Interviewer: The target is an excisionase from Bacilli: MKVILARTIELPQAWMAKDEAIVYFGYRLHKPLFQKLLKEFKEHKDYKDGYRLVTSNLPIINIQLFDKFLIWREKNKYKINK

The starting antibody Fv, with heavy (HC) and light (LC) chains numbered sequentially: VH: EVQLVESGGGLVKPGGSLKLSCAASGFTFSEHYMSWVRQTPEKRLEWVAMIEMGGSSKYYPDSVKGRFTISRDNAKNTLYLQMSSLRSEDTAMYYCARQRMRLLLYYWGQGTLVTVSS VL: DIQMTQSPASQSASLGESVTITCLASQTIKNRLAWYQQKPGKSPQLLIYAASLLADGVPSRFSGSGSGTKFSFKISSLQAEDFVSYYCQQMLEPPLTFGGGTKLEIK

Predicted complex (target, then binder):
Amino acid sequence: MKVILARTIELPQAWMAKDEAIVYFGYRLHKPLFQKLLKEFKEHKDYKDGYRLVTSNLPIINIQLFDKFLIWREKNKYKINK
Amino acid sequence: EVQLVESGGGLVKPGGSLKLSCAASGFTFSEHYMSWVRQTPEKRLEWVAMIEMGGSSKYYPDSVKGRFTISRDNAKNTLYLQMSSLRSEDTAMYYCARQRMRLLLYYWGQGTLVTVSS
Amino acid sequence: DIQMTQSPASQSASLGESVTITCLASQTIKNRLAWYQQKPGKSPQLLIYAASLLADGVPSRFSGSGSGTKFSFKISSLQAEDFVSYYCQQMLEPPLTFGGGTKLEIK
């Protein structure tokens, strides 16, 4: 069963299976890093709704929320390291 | 703030070589795919190279394969494009770009001009 | 290689009007399409990714739609700063390829 991508007129959101997302975001050669990022994403107060299990074997990721999470993480990581 | 500053452009004769540099700041350089994209005098945009974050995989279109080499120095936060066997059709503004989502060219530098002319 | 055919190459319009620009892919690219704006003397700037998602800070008068092989980019209520050039790019697979561009001119 395919995940149905919900799109709104003003800000359509797209969902992607986890296995497709790892390629889409460029982590195919860096799977341990992706799993770390995904764990942080699932536990993030503001972005955790971007992860869902359609079935126990079909995790899906909201690509816009995951991207916003990565931007948030970069800003906080860079700020701390400065 | 993300900054990408290209350098190394100039006038070069056909058959010559040139090495472009892109100094990166404001982000963790070693965690991002990087690309070079050029814009011809006719305003066409052409992707010319991509390198993965660790530097182990490099990608080129057929038009530059064998003549251009992308590389990165993650310790110096610098991206490079070594160009050889230059042709007049390589004349363009060359942009350094930081990617998101592997193939999205999100942040662009201001470019460095390469002119290949007799 | 995936070829991107962008039309029109140029378009005239008045302030406050709406315009639509089209990109056709030579094969399906799913929703893997980006739209860029380029002002004279500047580098391209991302407006839309994944066919329809606005990049951060992009005004809502910009929109995108389509999937598969046919994609549309629309600017509603044209502002003076919108009369510049626009490009599509497929983001499915290397080699990354761009449309030929559209120059939007004030009538």
């Amino acid at each position: 069963m395919k995940v149905i991508l919900a799109r709104t007129i003003e800000l359509p959101q797209a969902w992607m299976a986890k296995d497709e997302a790892i390629v889409y975001f460029g982590y195919r050669l860096h799977k341990p890093l992706f799993q770390k990022l995904l764990k942080e994403f699932k536990e993030h107060k503001d972005y955790k709704d971007g992860y869902r299990l359609v079935t126990s074997n079909l995790p899906i990721i909201n690509i816009q929320l995951f991207d916003k999470f990565l931007i948030w993480r970069e800003k906080n990581k860079y700020k701390i390291n400065k | 703030e993300v900054q990408l500053v290209e350098s190394g452009g100039g006038l070069v004769k056909p058959g010559g070589s040139l090495k472009l540099s892109c100094a990166a700041s404001g982000f963790t350089f070693s965690e991002h795919y990087m690309s070079w994209v050029r814009q011809t005098p006719e305003k066409r945009l052409e992707w010319v190279a991509m390198i993965e974050m660790g530097g182990s995989s490099k990608y080129y279109p057929d038009s530059v394969k064998g003549r251009f080499t992308i590389s990165r120095d993650n310790a110096k936060n610098t991206l490079y494009l070594q160009m050889s066997s230059l042709r007049s059709e390589d004349t363009a503004m060359y942009y350094c770009a930081r990617q998101r989502m592997r193939l999205l060219l999100y942040y662009w530098g201001q470019g460095t001009l390469v002119t290949v002319s007799s | 290689d995936i070829q991107m055919t962008q039309s029109p190459a140029s378009q005239s319009a008045s302030l406050g009007e709406s315009v639509t620009i089209t990109c056709l892919a030579s094969q399906t690219i799913k929703n893997r399409l980006a739209w860029y704006q380029q002002k004279p003397g500047k580098s391209p700037q991302l407006l839309i990714y994944a066919a329809s998602l606005l990049a951060d800070g992009v005004p809502s008068r910009f929109s995108g739609s389509g999937s598969g092989t046919k994609f549309s980019f629309k600017i509603s209520s044209l502002q003076a700063e919108d009369f510049v050039s626009y490009y599509c790019q497929q983001m499915l697979e290397p080699p990354l390829t761009f449309g030929g561009g559209t120059k939007l001119e004030i009538k």

Where do they meet?

Designer: On a mostly helical surface. Residues without HC or LC are the target's. HC Arg98, HC Arg100 and LC Arg32 form salt bridges with Glu74, Asp67 and Glu20, while CDR-H3 covers Tyr24, Phe25 and Gly26. All structures and outcomes here are computed, not measured.

Interviewer: Does proline in place of HC Arg102, in CDR-H3, favour predicted binding?

Designer: It makes no real difference. Arginine rests against Gly26; proline also meets Tyr24 and Phe25, without a net gain.

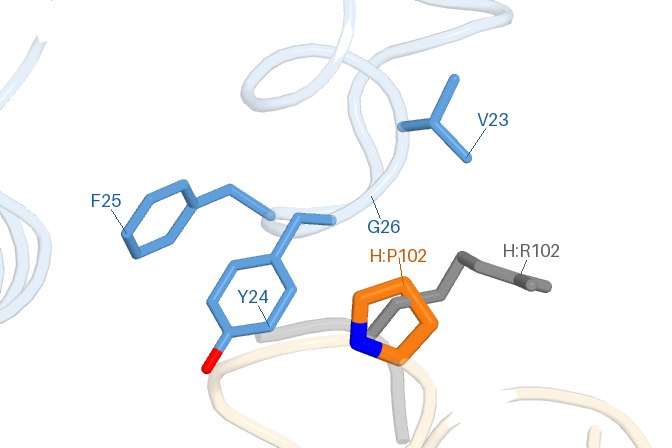
Proline in place of HC Arg102 near Tyr24 to Gly26, with the old side chain gray, the new orange and target residues blue. These views use one predicted model apiece and draw its polar contacts as dashes; some don't hold up in repeat predictions, and the text doesn't count them.

Interviewer: Is modelled binding enhanced by alanine in place of HC Tyr33, in CDR-H1?

Designer: No, essentially unaltered. The ring's contact with Gly26 goes, as does HC Glu52's hydrogen bond to His30, so both seem dispensable in this design.

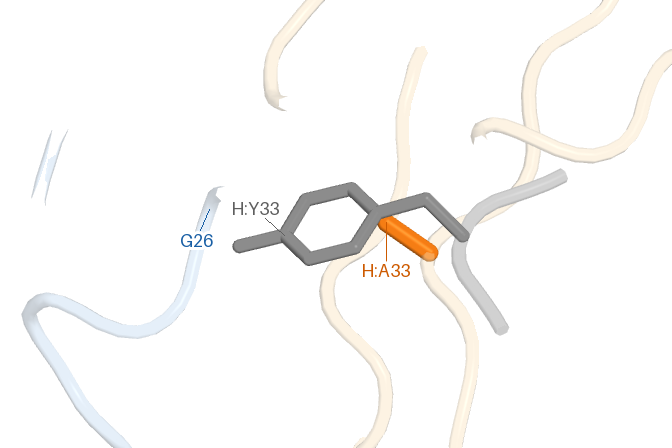
Alanine in place of HC Tyr33, near Gly26.

Interviewer: Which way does affinity shift with histidine in place of HC Phe27, leucine in place of HC Met53 and threonine in place of LC Tyr49?

Designer: Neither way, by prediction. Histidine loosens CDR-H1's contact with Glu74, leucine in CDR-H2 keeps His30 but loses Tyr27, and the framework threonine only brushes Tyr24.

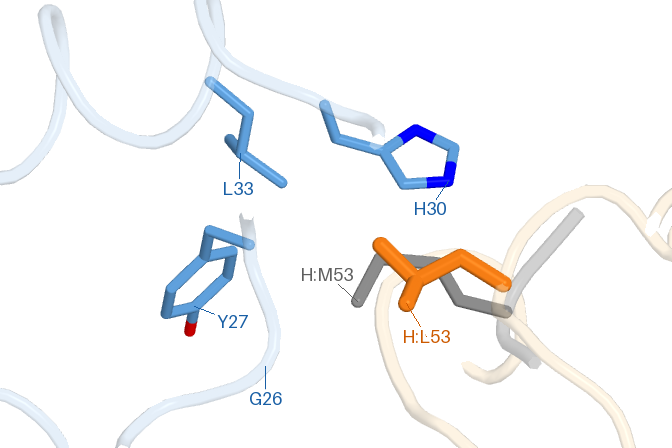
Leucine in place of HC Met53, near Tyr27 and His30.

Interviewer: Would aspartate in place of HC Tyr33 bind weaker or stronger?

Designer: Roughly equally, the model suggests. Aspartate only grazes Gly26, and the His30 hydrogen bond again disappears, while LC Tyr49 gains one to Asp67.

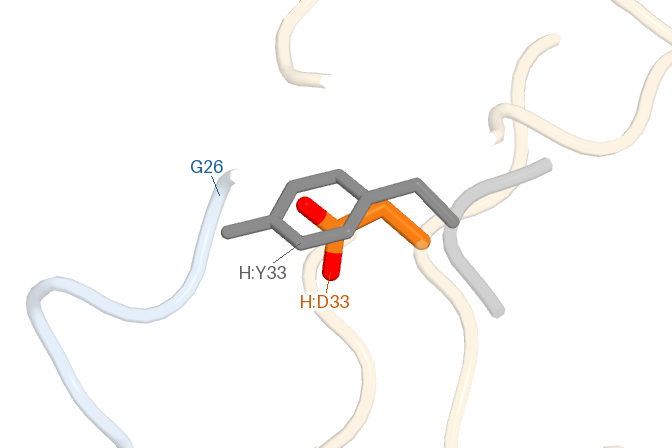
Aspartate in place of HC Tyr33, near Gly26.

Interviewer: Does isoleucine in place of LC Leu53, in CDR-L2, favour binding?

Designer: No change is predicted. It sits closer against Gln64, but the two side chains are similarly sized and hydrophobic. The starting design remains the running best.

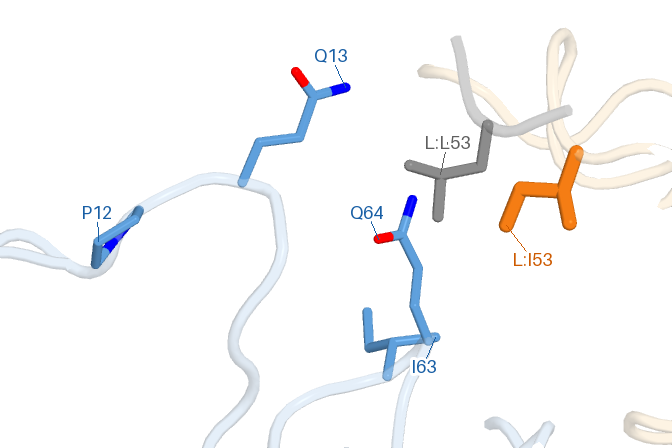
Isoleucine in place of LC Leu53, near Ile63 and Gln64.

Interviewer: Is binding enhanced by histidine in place of HC Phe27, glycine in place of HC Met101 and proline in place of HC Arg102?

Designer: Yes, greatly, by prediction, and this candidate becomes the running best. Histidine moves from Glu74 to Tyr78, and HC Thr28 hydrogen-bonds to Glu74. Glycine gives up methionine's contacts with Tyr24, Phe25 and Asp67, proline stays against Gly26, and HC Arg100 reaches Phe25. A flexible glycine beside a rigid proline may let CDR-H3 settle differently, but no single mutation can be credited.

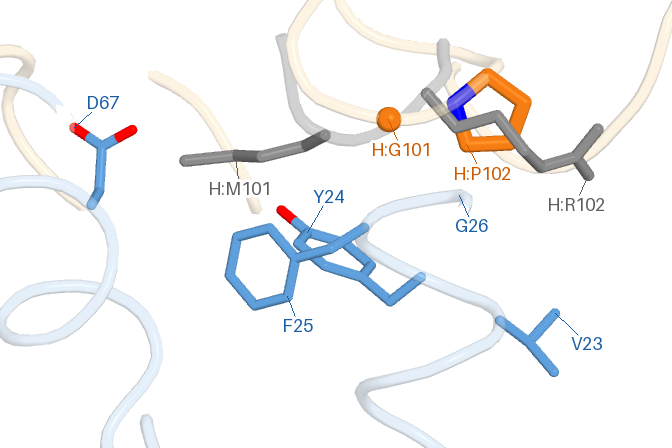
Glycine in place of HC Met101 and proline in place of HC Arg102, near Tyr24, Phe25, Gly26 and Asp67.

Interviewer: Which way does asparagine in place of HC Tyr33 shift affinity?

Designer: Downward, by prediction. Asparagine scarcely reaches Gly26, HC Arg100 leaves Phe25, and HC Tyr106 loses its hydrogen bond to Asp67. The ring may now help position the loops.

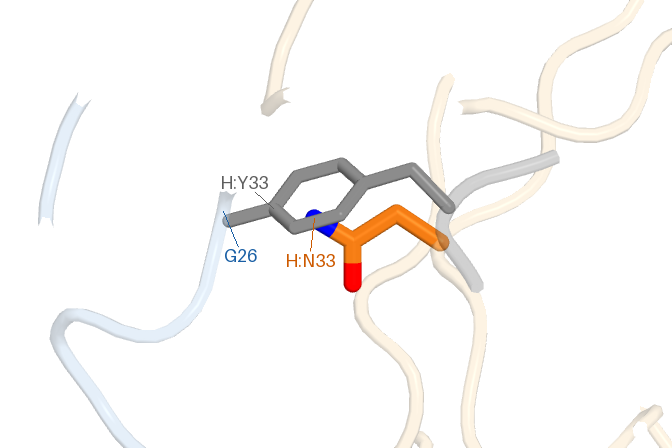
Asparagine in place of HC Tyr33, near Gly26.

Interviewer: Is binding weaker or stronger with threonine in place of HC Lys58, phenylalanine in place of HC Pro102 and histidine in place of LC Arg32?

Designer: Weaker, the model says. Phenylalanine trades the Gly26 contact for a backbone hydrogen bond with Tyr24, and HC position 58 stays off the target. In CDR-L1, histidine keeps Tyr24 but loses the Glu20 salt bridge, a plausible but unisolated cause.

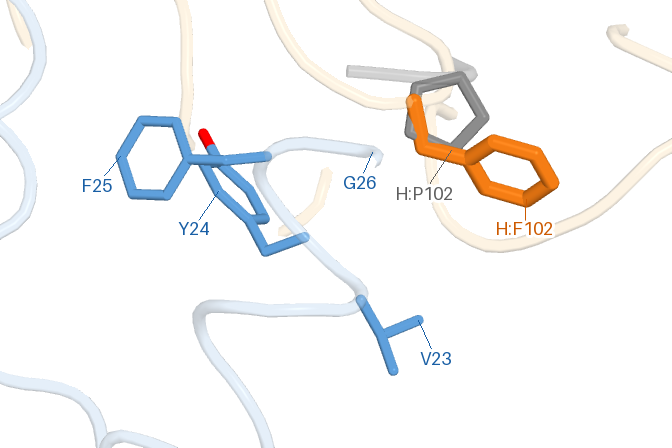
Phenylalanine in place of HC Pro102, near Val23 to Gly26.

Interviewer: On this running best, does aspartate in place of HC Tyr33 favour binding?

Designer: It strongly disfavours predicted binding. Contact with Gly26 fades, HC Glu52 stops resting against His30, and LC Asp56 loses its salt bridge with Lys68. This mutation was neutral earlier, so the revised interface apparently depends more on the tyrosine.

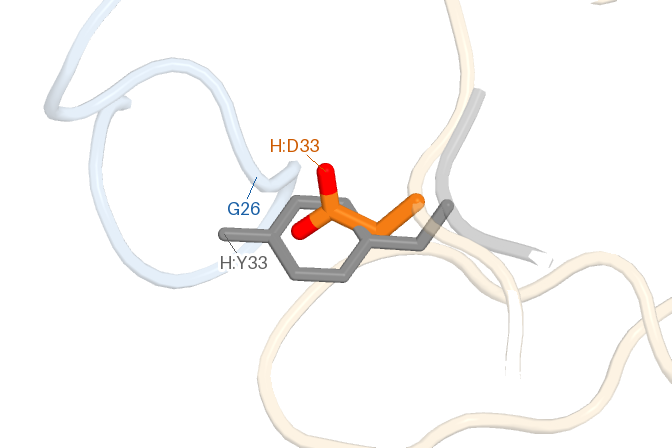
Aspartate in place of HC Tyr33, near Gly26.

Interviewer: Is binding enhanced by tryptophan in place of HC Ser56, glycine in place of HC Arg100 and methionine in place of HC Tyr106?

Designer: No, it is predicted to be greatly diminished, and the antibody cannot be placed reliably. Serine only skimmed Leu29, whereas arginine and tyrosine both bonded to Asp67. Losing those CDR-H3 partners is a likely cause, though the tryptophan could contribute.

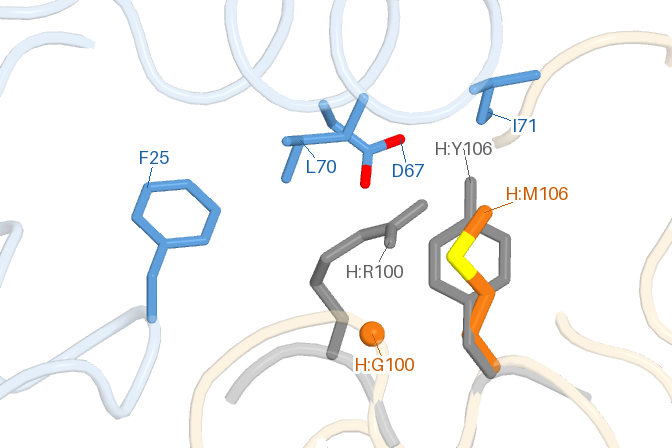
Glycine in place of HC Arg100 and methionine in place of HC Tyr106, overlaid on the earlier pose near Phe25, Asp67, Leu70 and Ile71.

Interviewer: Which way does serine in place of HC Gly54, in CDR-H2, shift affinity?

Designer: Upward, by prediction, making this the running best. Both residues only brush His30, and HC Pro102 eases away from Gly26, so contacts don't explain the gain. Serine may steady the loop.

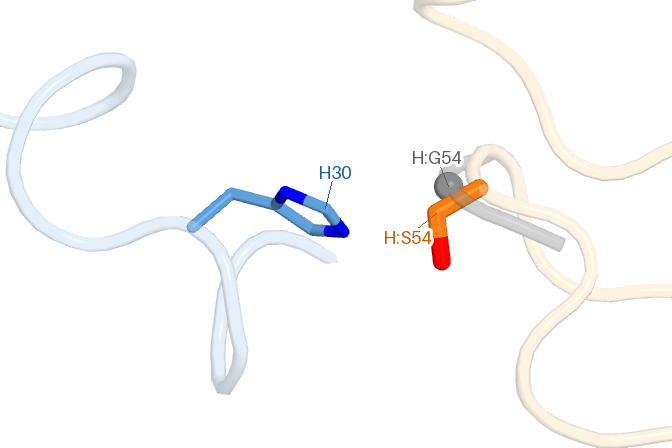
Serine in place of HC Gly54, near His30.

Interviewer: Is binding weaker or stronger with leucine in place of HC Gly101, glutamine in place of HC Pro102 and valine in place of HC Tyr106?

Designer: Far weaker in the model, with no dependable placement. Glycine and proline lay lightly over Tyr24 to Gly26, where larger residues may crowd, and valine cannot supply tyrosine's hydrogen bond to Asp67. These effects cannot be separated.

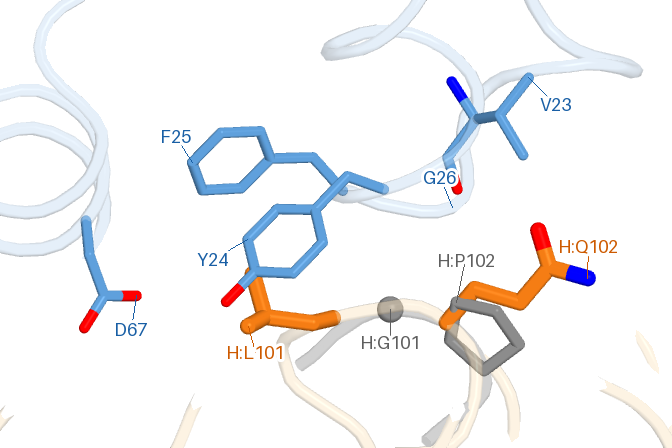
Leucine in place of HC Gly101 and glutamine in place of HC Pro102, near Val23 to Gly26 and Asp67.

Interviewer: Does phenylalanine in place of HC Met53 favour binding?

Designer: It disfavours predicted binding. Both side chains meet Tyr27 and His30, so the contacts leave this unexplained. A rigid ring may fit less well than flexible methionine.

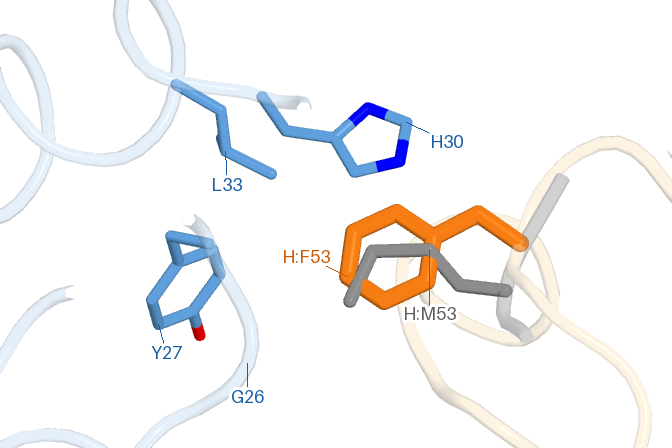
Phenylalanine in place of HC Met53, near Tyr27 and His30.

Interviewer: Is binding enhanced by arginine in place of HC Tyr106?

Designer: No, predicted binding is essentially unaltered. A salt bridge replaces the hydrogen bond to Asp67, suggesting that either partner suits this carboxylate. Tyrosine stays.

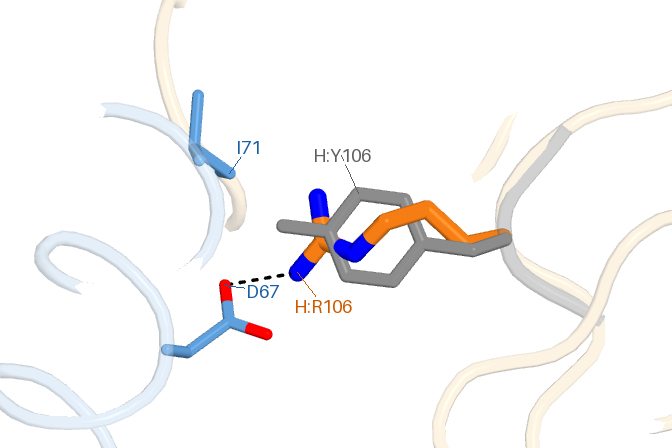
Arginine in place of HC Tyr106, near Asp67 and Ile71.

Interviewer: Which way does glutamine in place of LC Glu93, in CDR-L3, shift affinity?

Designer: Neither way, by prediction. Neither residue makes lasting contact with the target, so the charge seems unimportant.

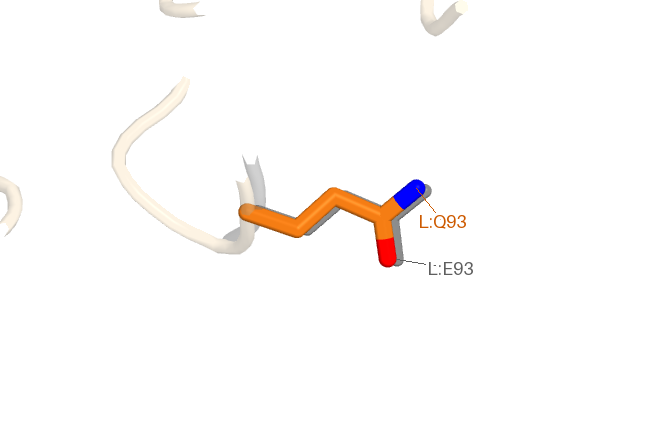
Glutamine in place of LC Glu93, with no target residue close enough to draw.

Interviewer: Would tryptophan in place of HC Gly101 bind weaker or stronger?

Designer: Far weaker, by prediction, and the model finds no trustworthy arrangement. Glycine sat just beside Tyr24, Phe25 and Gly26. The starting design accommodated methionine here, but this loop probably lacks room for tryptophan or needs glycine's backbone freedom.

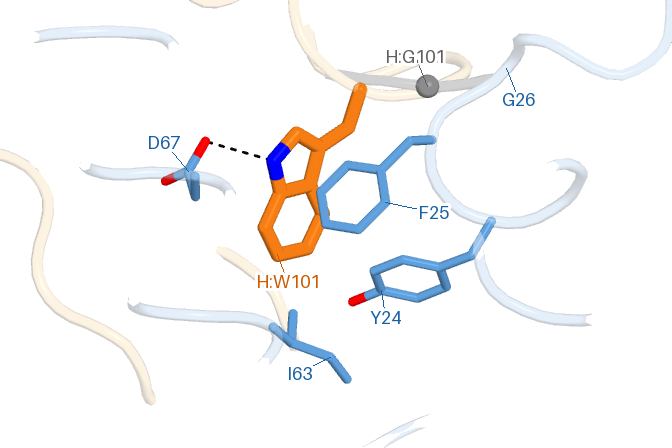
Tryptophan in place of HC Gly101, near Tyr24, Phe25, Gly26 and Asp67.

Interviewer: Does alanine in place of HC Leu103, in CDR-H3, favour binding?

Designer: It favours predicted binding and is carried forward. Neither residue holds a contact with the target, so the benefit is presumably indirect, perhaps through loop shape.

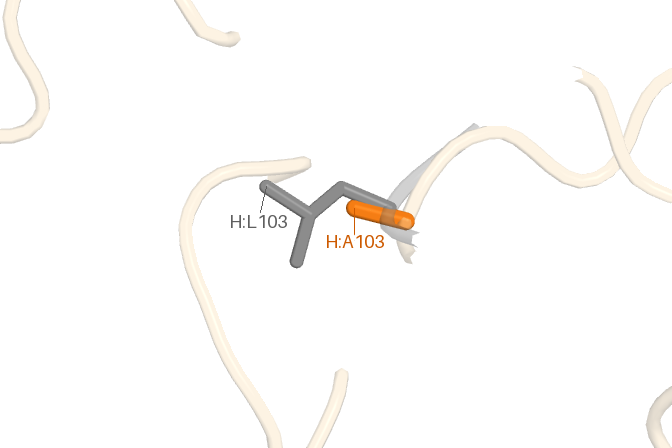
Alanine in place of HC Leu103, with no target residue close enough to draw.

Interviewer: Which design is best overall?

Designer: That candidate, carrying HC His27, Ser54, Gly101, Pro102 and Ala103. It is predicted to bind far better than the start, with a confidently modelled interface.

Its sequence is: VH: EVQLVESGGGLVKPGGSLKLSCAASGHTFSEHYMSWVRQTPEKRLEWVAMIEMSGSSKYYPDSVKGRFTISRDNAKNTLYLQMSSLRSEDTAMYYCARQRGPALLYYWGQGTLVTVSS VL: DIQMTQSPASQSASLGESVTITCLASQTIKNRLAWYQQKPGKSPQLLIYAASLLADGVPSRFSGSGSGTKFSFKISSLQAEDFVSYYCQQMLEPPLTFGGGTKLEIK

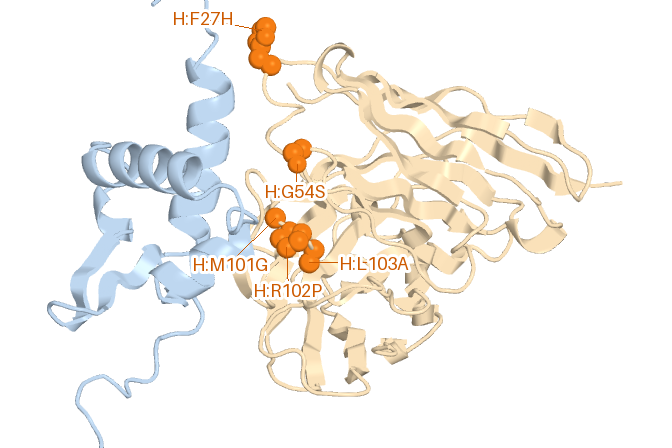
The final complex, with the target pale blue, the binder pale orange and side chains differing from the start as orange spheres.

Interviewer: What does this target want from a binder?

Designer: The predictions favour designs that pair its acidic residues: HC Arg98 with Glu74, HC Arg100 with Asp67, and LC Arg32 with Glu20, plus tyrosine or arginine at HC position 106 for Asp67. HC Thr28 hydrogen-bonds to Glu74 and HC Glu52 to His30, while LC Asp56 pairs with Lys68.

Around these, they favour HC Tyr33 against Gly26, HC Met53 against His30, HC His27 against Tyr78 and LC Met91 against Tyr24. Compact Gly101, Pro102 and Ala103 suit the HC loop, and serine suits HC position 54.

With that loop in place, they disfavour tryptophan at HC position 101, phenylalanine at HC position 53 and short polar replacements for HC Tyr33. Candidates that remove partners of Asp67 or Glu20 also fare worse, though always alongside other mutations.